The target was protein E6 of Odocoileus virginianus papillomavirus 1: MSADYYEHLYCVFCYCVLGKVEARRCYDKKIRTVVRGGLRCAVCTACLEKGLYLERVLNAPQPVYQGSIEEPDPFIQKACIRCMYCGGILTRDEKDRHRYFEELYVIFRNQVLGRCYTCTRHGMCSAPYRANATG

The starting nanobody, numbered sequentially along its chain, was: EVQLVESGGGLVQPGGSLTLSCAASGFTLSKHYIAWYRQAPGKKRELVAAINSEGRRVYMDSVKGRFTISRDNAKNSVYLQMNSLRAEDTAVYYCARDPNFFFEPGSWGQGTLVTVSS

Predicted structure:
Amino acid sequence: MSADYYEHLYCVFCYCVLGKVEARRCYDKKIRTVVRGGLRCAVCTACLEKGLYLERVLNAPQPVYQGSIEEPDPFIQKACIRCMYCGGILTRDEKDRHRYFEELYVIFRNQVLGRCYTCTRHGMCSAPYRANATG
Amino acid sequence: EVQLVESGGGLVQPGGSLTLSCAASGFTLSKHYIAWYRQAPGKKRELVAAINSEGRRVYMDSVKGRFTISRDNAKNSVYLQMNSLRAEDTAVYYCARDPNFFFEPGSWGQGTLVTVSS
């Protein structure tokens, strides 16, 4: 599957047609496609982020233990974990950031989520829980 | 089969009120959250309000203070009370179950039209 697969699909929520930029974003995030009303659909960035916003504000996320720096939890290391803000799939380095900085993952309705590098740099994308206190 | 049916739309004057209903079948509403979206002609479908399984509510700034979302688990329904309606609220209103693309493709109703005009 290439990024071209997503070009000209519709957003399932806003029905905007996906252009090249949105198609690349869907490809990078491994966004699945569905058929709705005879249209092949995925999700645009704005609608994906609004859906994740609803999860954060409507649900009480619970912290998830990830193991120690020396002995990381093998489930966390193998799982496909998405960013709670943008839906991007966390890389090994992004999971290492969670472990090294002792930033907890969260769980929403049976899905484990974390933060990607890009979102950790935004002031609006704070971590809901912090395991270690400075000191 | 999961189904959502919106109703209660109509023509209303500015400043007026309407109550929209979203009736669910094929699943237990008490375990899910429902979001209302709206789509005005020529515009993107936008989130309006949502309510989770425990009754926690969220509203977009454009409707906060004027709209109230509620649920009735016994009737397996969610409601949107719309007060102080404005011309800019004219849209087709849709309800959706759990609109998070990663869990399940959201289930949507066919929509109900709200027209706010003199």

All structures and binding outcomes here were computed, not measured.

## Trial 1

In silico, the V58->M, N100->Y variant's affinity fell far below that of the starting design, which remained the running best. Binder V58 in CDR2 had rested against target V57 and L58, and N100 in CDR3 had hydrogen-bonded to target E55. The variant could not be placed reliably on the target, so neither swap could be singled out.

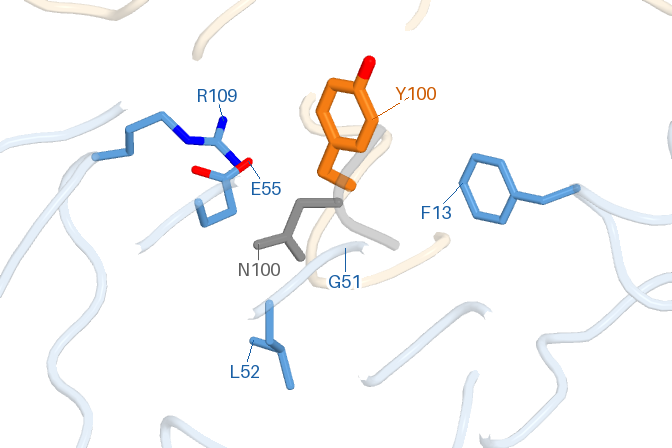
Binder swap N100->Y, old side chain gray and new orange, with target F13, G51, L52, E55 and R109 in blue. Dashes in these pictures mark polar contacts in a single prediction; the description keeps to bonds found in a majority of the models.

## Trial 2

The E54->G, R57->T, V58->D variant was predicted to bind more avidly than the running best. Among these CDR2 positions, 54 made no lasting contact and 57 only grazed target L58, before and after. Binder D58 traded valine's contact with target L58 for packing against Y53 and L54 and a hydrogen bond to Y53. A carboxylate suits a tyrosine hydroxyl, but the swap was not tested alone, and new hydrogen bonds also appeared elsewhere. All three swaps were carried forward.

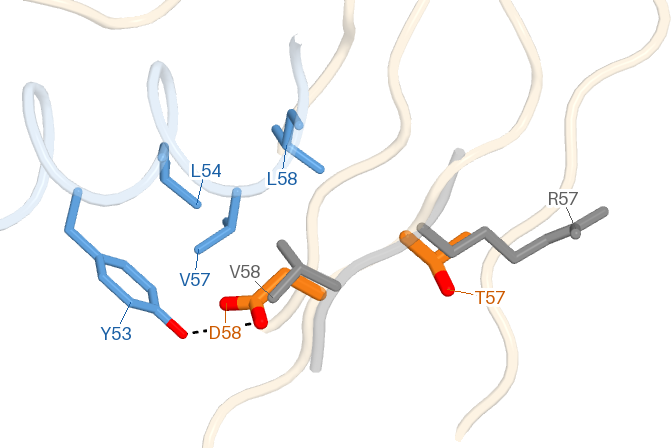
Binder swaps V58->D and R57->T with target Y53, L54, V57 and L58.

## Trial 3

The E104->P variant lost predicted affinity and was dropped. In CDR3, E104 had formed salt bridges with target R32 and R36, whereas proline lay against target V12 and V34. Nonpolar contact apparently did not repay the lost charge pairing, and hydrogen bonds from binder R45 and N100 to the target backbone also disappeared.

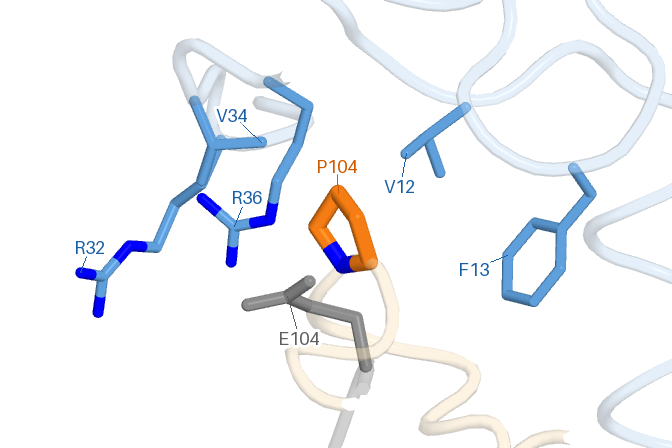
Binder swap E104->P with target V12, F13, R32, V34 and R36.

## Trial 4

Between the running best and the Y33->T, P99->L variant, the better modelled binder was probably the running best, which stayed. In CDR1, Y33 had hydrogen-bonded to target E55 and packed against L58 and R109; the shorter threonine scarcely reached the target. In CDR3, leucine at 99 met target L54, where proline had only brushed F13 and G51. This trial alone could not separate the two effects.

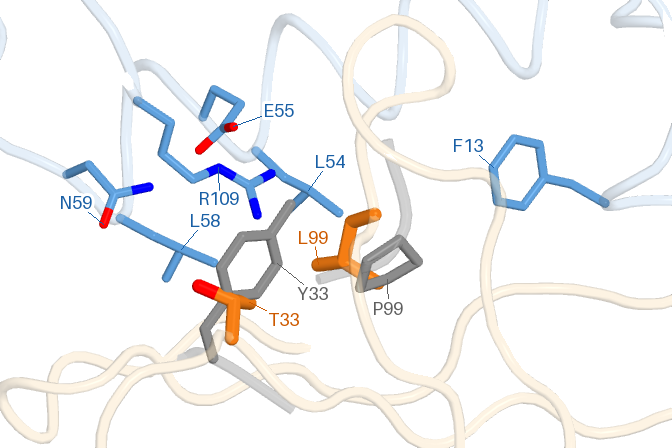
Binder swaps Y33->T and P99->L with target F13, L54, E55, L58 and R109.

## Trial 5

The F103->D variant's computed affinity declined sharply relative to the running best, and the swap was discarded. This CDR3 ring had lain against target R109 and Q111, while aspartate merely skimmed target R32. Although arginines were nearby, no salt bridge replaced the packing, suggesting that the site valued a broad ring above a complementary charge.

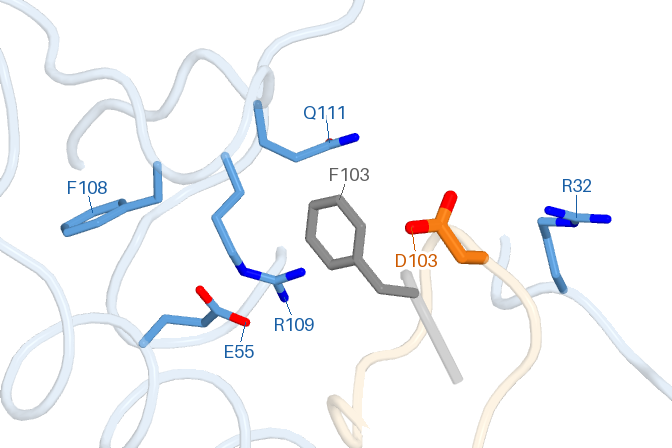
Binder swap F103->D with target R32, E55, F108, R109 and Q111.

## Trial 6

The F102->L, F103->E variant was expected to bind far less avidly than the running best and was not kept. Binder L102 retained the ring's contacts with target L48, L52 and R82, but binder E103 left target R109 and Q111 for N110. Both new residues made backbone hydrogen bonds to target R32. These seemingly could not make up for removing two aromatic rings from CDR3.

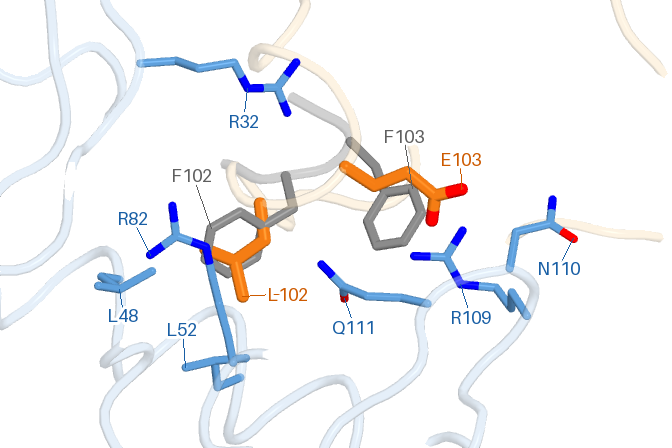
Binder swaps F102->L and F103->E with target R32, L48, L52, R82, R109, N110 and Q111.

## Trial 7

The N52->S, D58->Y, P105->L variant roughly kept its predicted affinity, leaving the running best in place. In CDR2, serine preserved asparagine's hydrogen bond to the backbone of target L58, and tyrosine bonded to target K50 instead of Y53. In CDR3, leucine packed against target V12, V34 and R36, where proline had touched F13 and made a backbone bond to R36. The swaps may each have been neutral, or may have cancelled out.

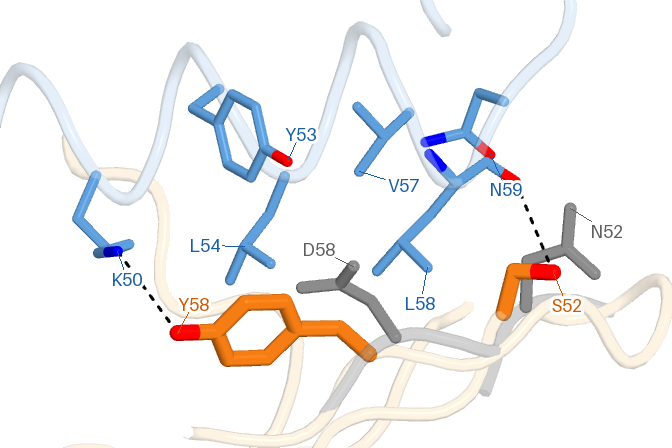
Binder swaps D58->Y and N52->S with target K50, Y53, L54, V57, L58 and N59.

## Trial 8

Of the running best and the A50->I, N52->K, G106->Y variant, the predictions favored the running best by far. Binder A50 had sat just within reach of target L54 and L58, while binder N52 and G106 had hydrogen-bonded to target L58 and R36, respectively. Every swap added bulk, so crowding was plausible, but without a dependable pose the cause stayed unknown. None was kept.

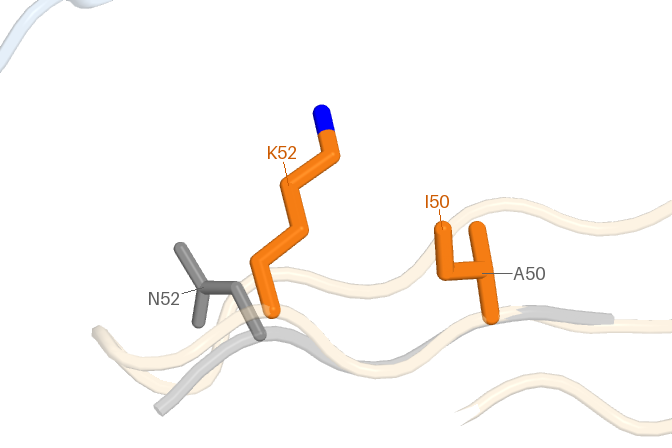
Binder swaps N52->K and A50->I, with the old binder overlaid on the new pose and no target residues drawn.

## Trial 9

In silico, the Y33->T variant's affinity improved over the running best, and the swap was carried forward. Threonine gave up tyrosine's hydrogen bond to target E55 and only grazed L58, N59 and R109. Elsewhere, binder N52 gained a hydrogen bond to target N59 and binder P99 settled against target L54, although other contacts were lost. The smaller residue may have let its neighbors fit better. Trial 4 differed only by P99->L, which therefore probably caused that decline.

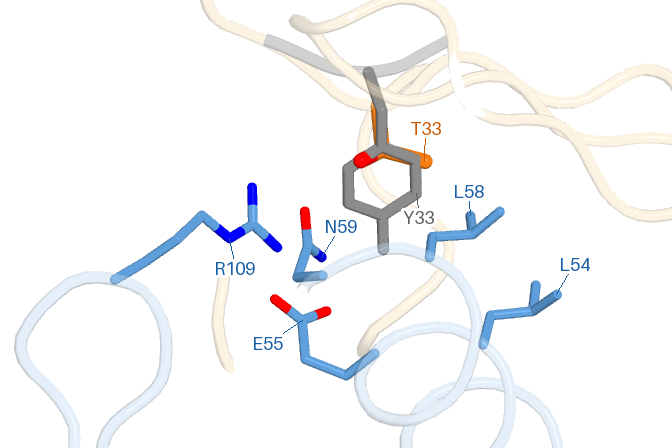
Binder swap Y33->T with target L54, E55, L58, N59 and R109.

## Trial 10

The R56->V, D98->Q, E104->I variant was predicted to bind much less avidly than the running best and was set aside. In CDR2, valine still touched target L58 but lost arginine's hydrogen bond to the V57 backbone. In CDR3, glutamine forfeited a salt bridge with target R109, and isoleucine met target V34 where glutamate had lightly touched R32 and R36. Lost polar pairing was a reasonable explanation, though no swap was isolated.

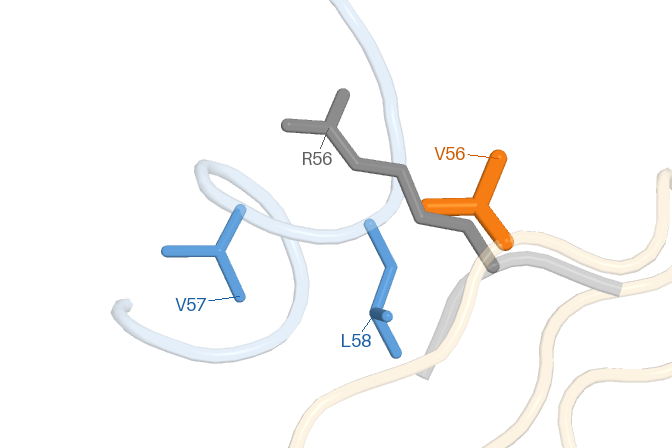
Binder swap R56->V with target V57 and L58.

## Trial 11

The N52->S, N100->S, F102->L variant lost a great deal of modelled affinity and was dropped. Binder S52 lacked the hydrogen bond to target N59, and binder S100 lacked the one to target E55. Binder L102 stayed against target L48 and R82 but exchanged I31 for L52. Since N52->S had been tolerated in trial 7, the CDR3 swaps were the likelier causes. Binder R45 also came near the like-charged target R36.

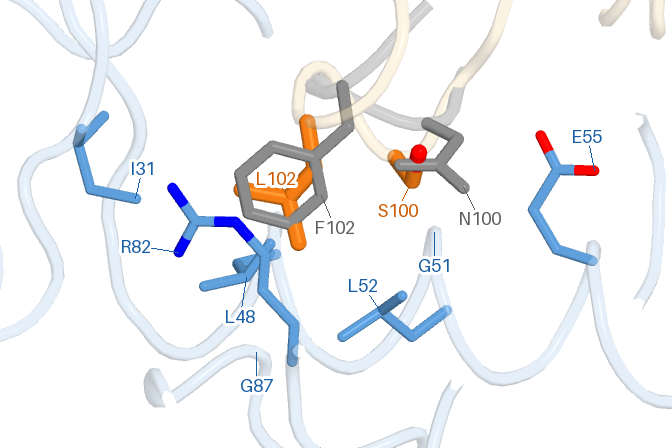
Binder swaps F102->L and N100->S with target I31, L48, G51, L52, E55 and R82.

## Trial 12

Between the running best and the P99->V, N100->S variant, the running best was by far the stronger predicted binder, and it stayed. Binder V99 touched target L54 as proline had, while binder S100 touched target E55 without asparagine's hydrogen bond. Serine may have been too short for that bond, and removing proline may have loosened CDR3.

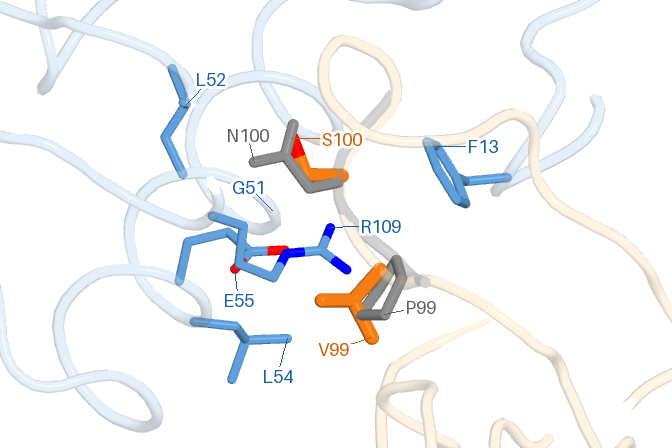
Binder swaps N100->S and P99->V with target F13, G51, L52, L54, E55 and R109.

## Trial 13

The N52->S, G106->V variant's computed affinity improved slightly over the running best, and both swaps were carried forward. Binder S52 kept the hydrogen bond to the backbone of target L58 but lost that to N59. In CDR3, glycine had hardly reached target R36; valine made a backbone hydrogen bond to it and packed against V12 and F13. Covering this nonpolar patch may have supplied the gain, though valine was not tested alone.

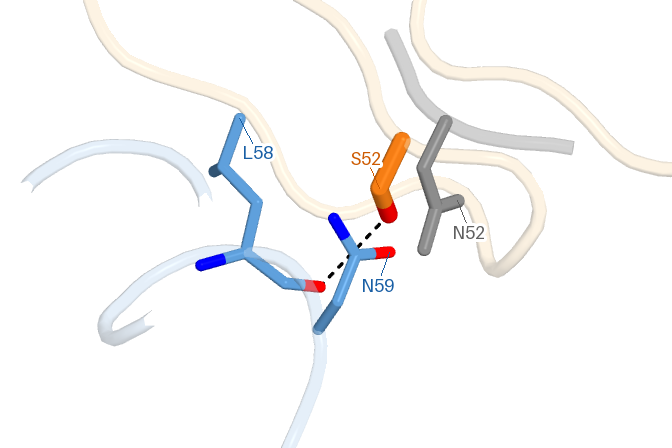
Binder swap N52->S with target L58 and N59.

## Trial 14

The K31->S, P99->L, F103->E variant was expected to bind less avidly than the running best and was not kept. In CDR1, S31 gained a backbone hydrogen bond to target R109, but binder L99 only brushed target L54, where proline had packed. Binder E103 left target E55 and R109 to touch N110 and bond to the Q111 backbone. As in trials 5 and 6, an acid seemed a poor substitute for the ring.

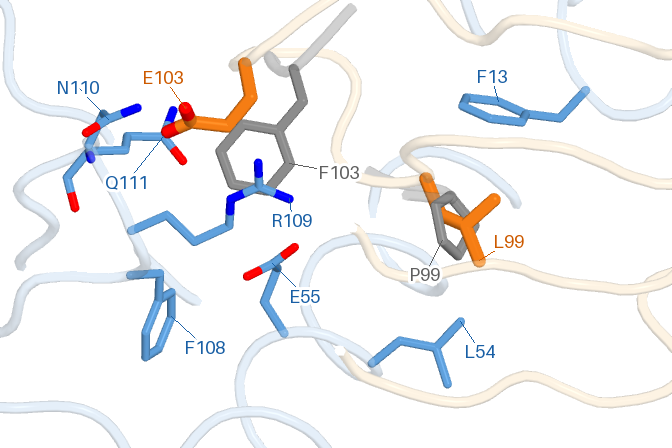
Binder swaps F103->E and P99->L with target L54, E55, R109, N110 and Q111.

## The final design

The overall best came from trial 13: EVQLVESGGGLVQPGGSLTLSCAASGFTLSKHTIAWYRQAPGKKRELVAAISSGGRTDYMDSVKGRFTISRDNAKNSVYLQMNSLRAEDTAVYYCARDPNFFFEPVSWGQGTLVTVSS

It carried Y33->T, N52->S, E54->G, R57->T, V58->D and G106->V. It was predicted to bind far better than the start, with a confidently modelled interface.

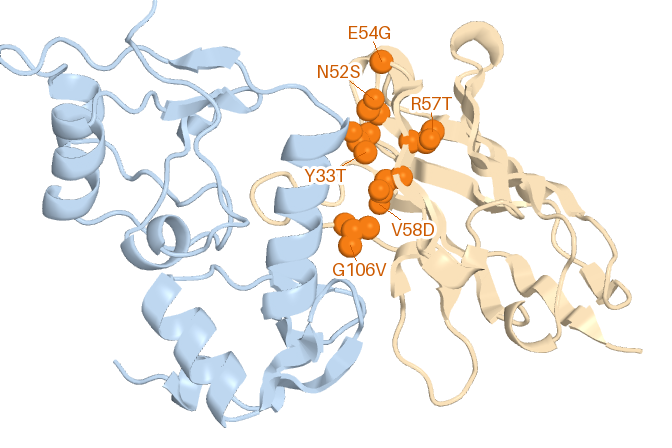
The final complex, with the target pale blue, the binder pale orange and side chains that differ from the start as orange spheres.

## What the predictions favored

The predictions favored an aromatic center in CDR3. Binder F101, never swapped, sat among target V12, F13, I31, R32, A42 and V43. Binder F102 lay against target I31, L48, L52, R82 and G87, and binder F103 against target E55 and R109. On either side, the binder's acidic D98 and E104 paired with target R109 and R36, respectively. Proline at binder 99 and asparagine at 100 were best left alone, although N100 showed no clear contact in the final complex.

Along the target helix, the favored binder had a small residue at 33 and hydrogen-bonding side chains at 52, 56 and 58, reaching the target's L58 and V57 backbones and Y53. Binder V106 and framework Y37, K44, R45 and W108 covered the target stretch from V12 to C16.

The clearest things to avoid were an acid at binder 103 and proline at 104. Combined swaps also argued, less directly, against leucine at 99 or 102, enlarging 50, 52 and 106 together, and removing the charges at 56, 98 and 104 together.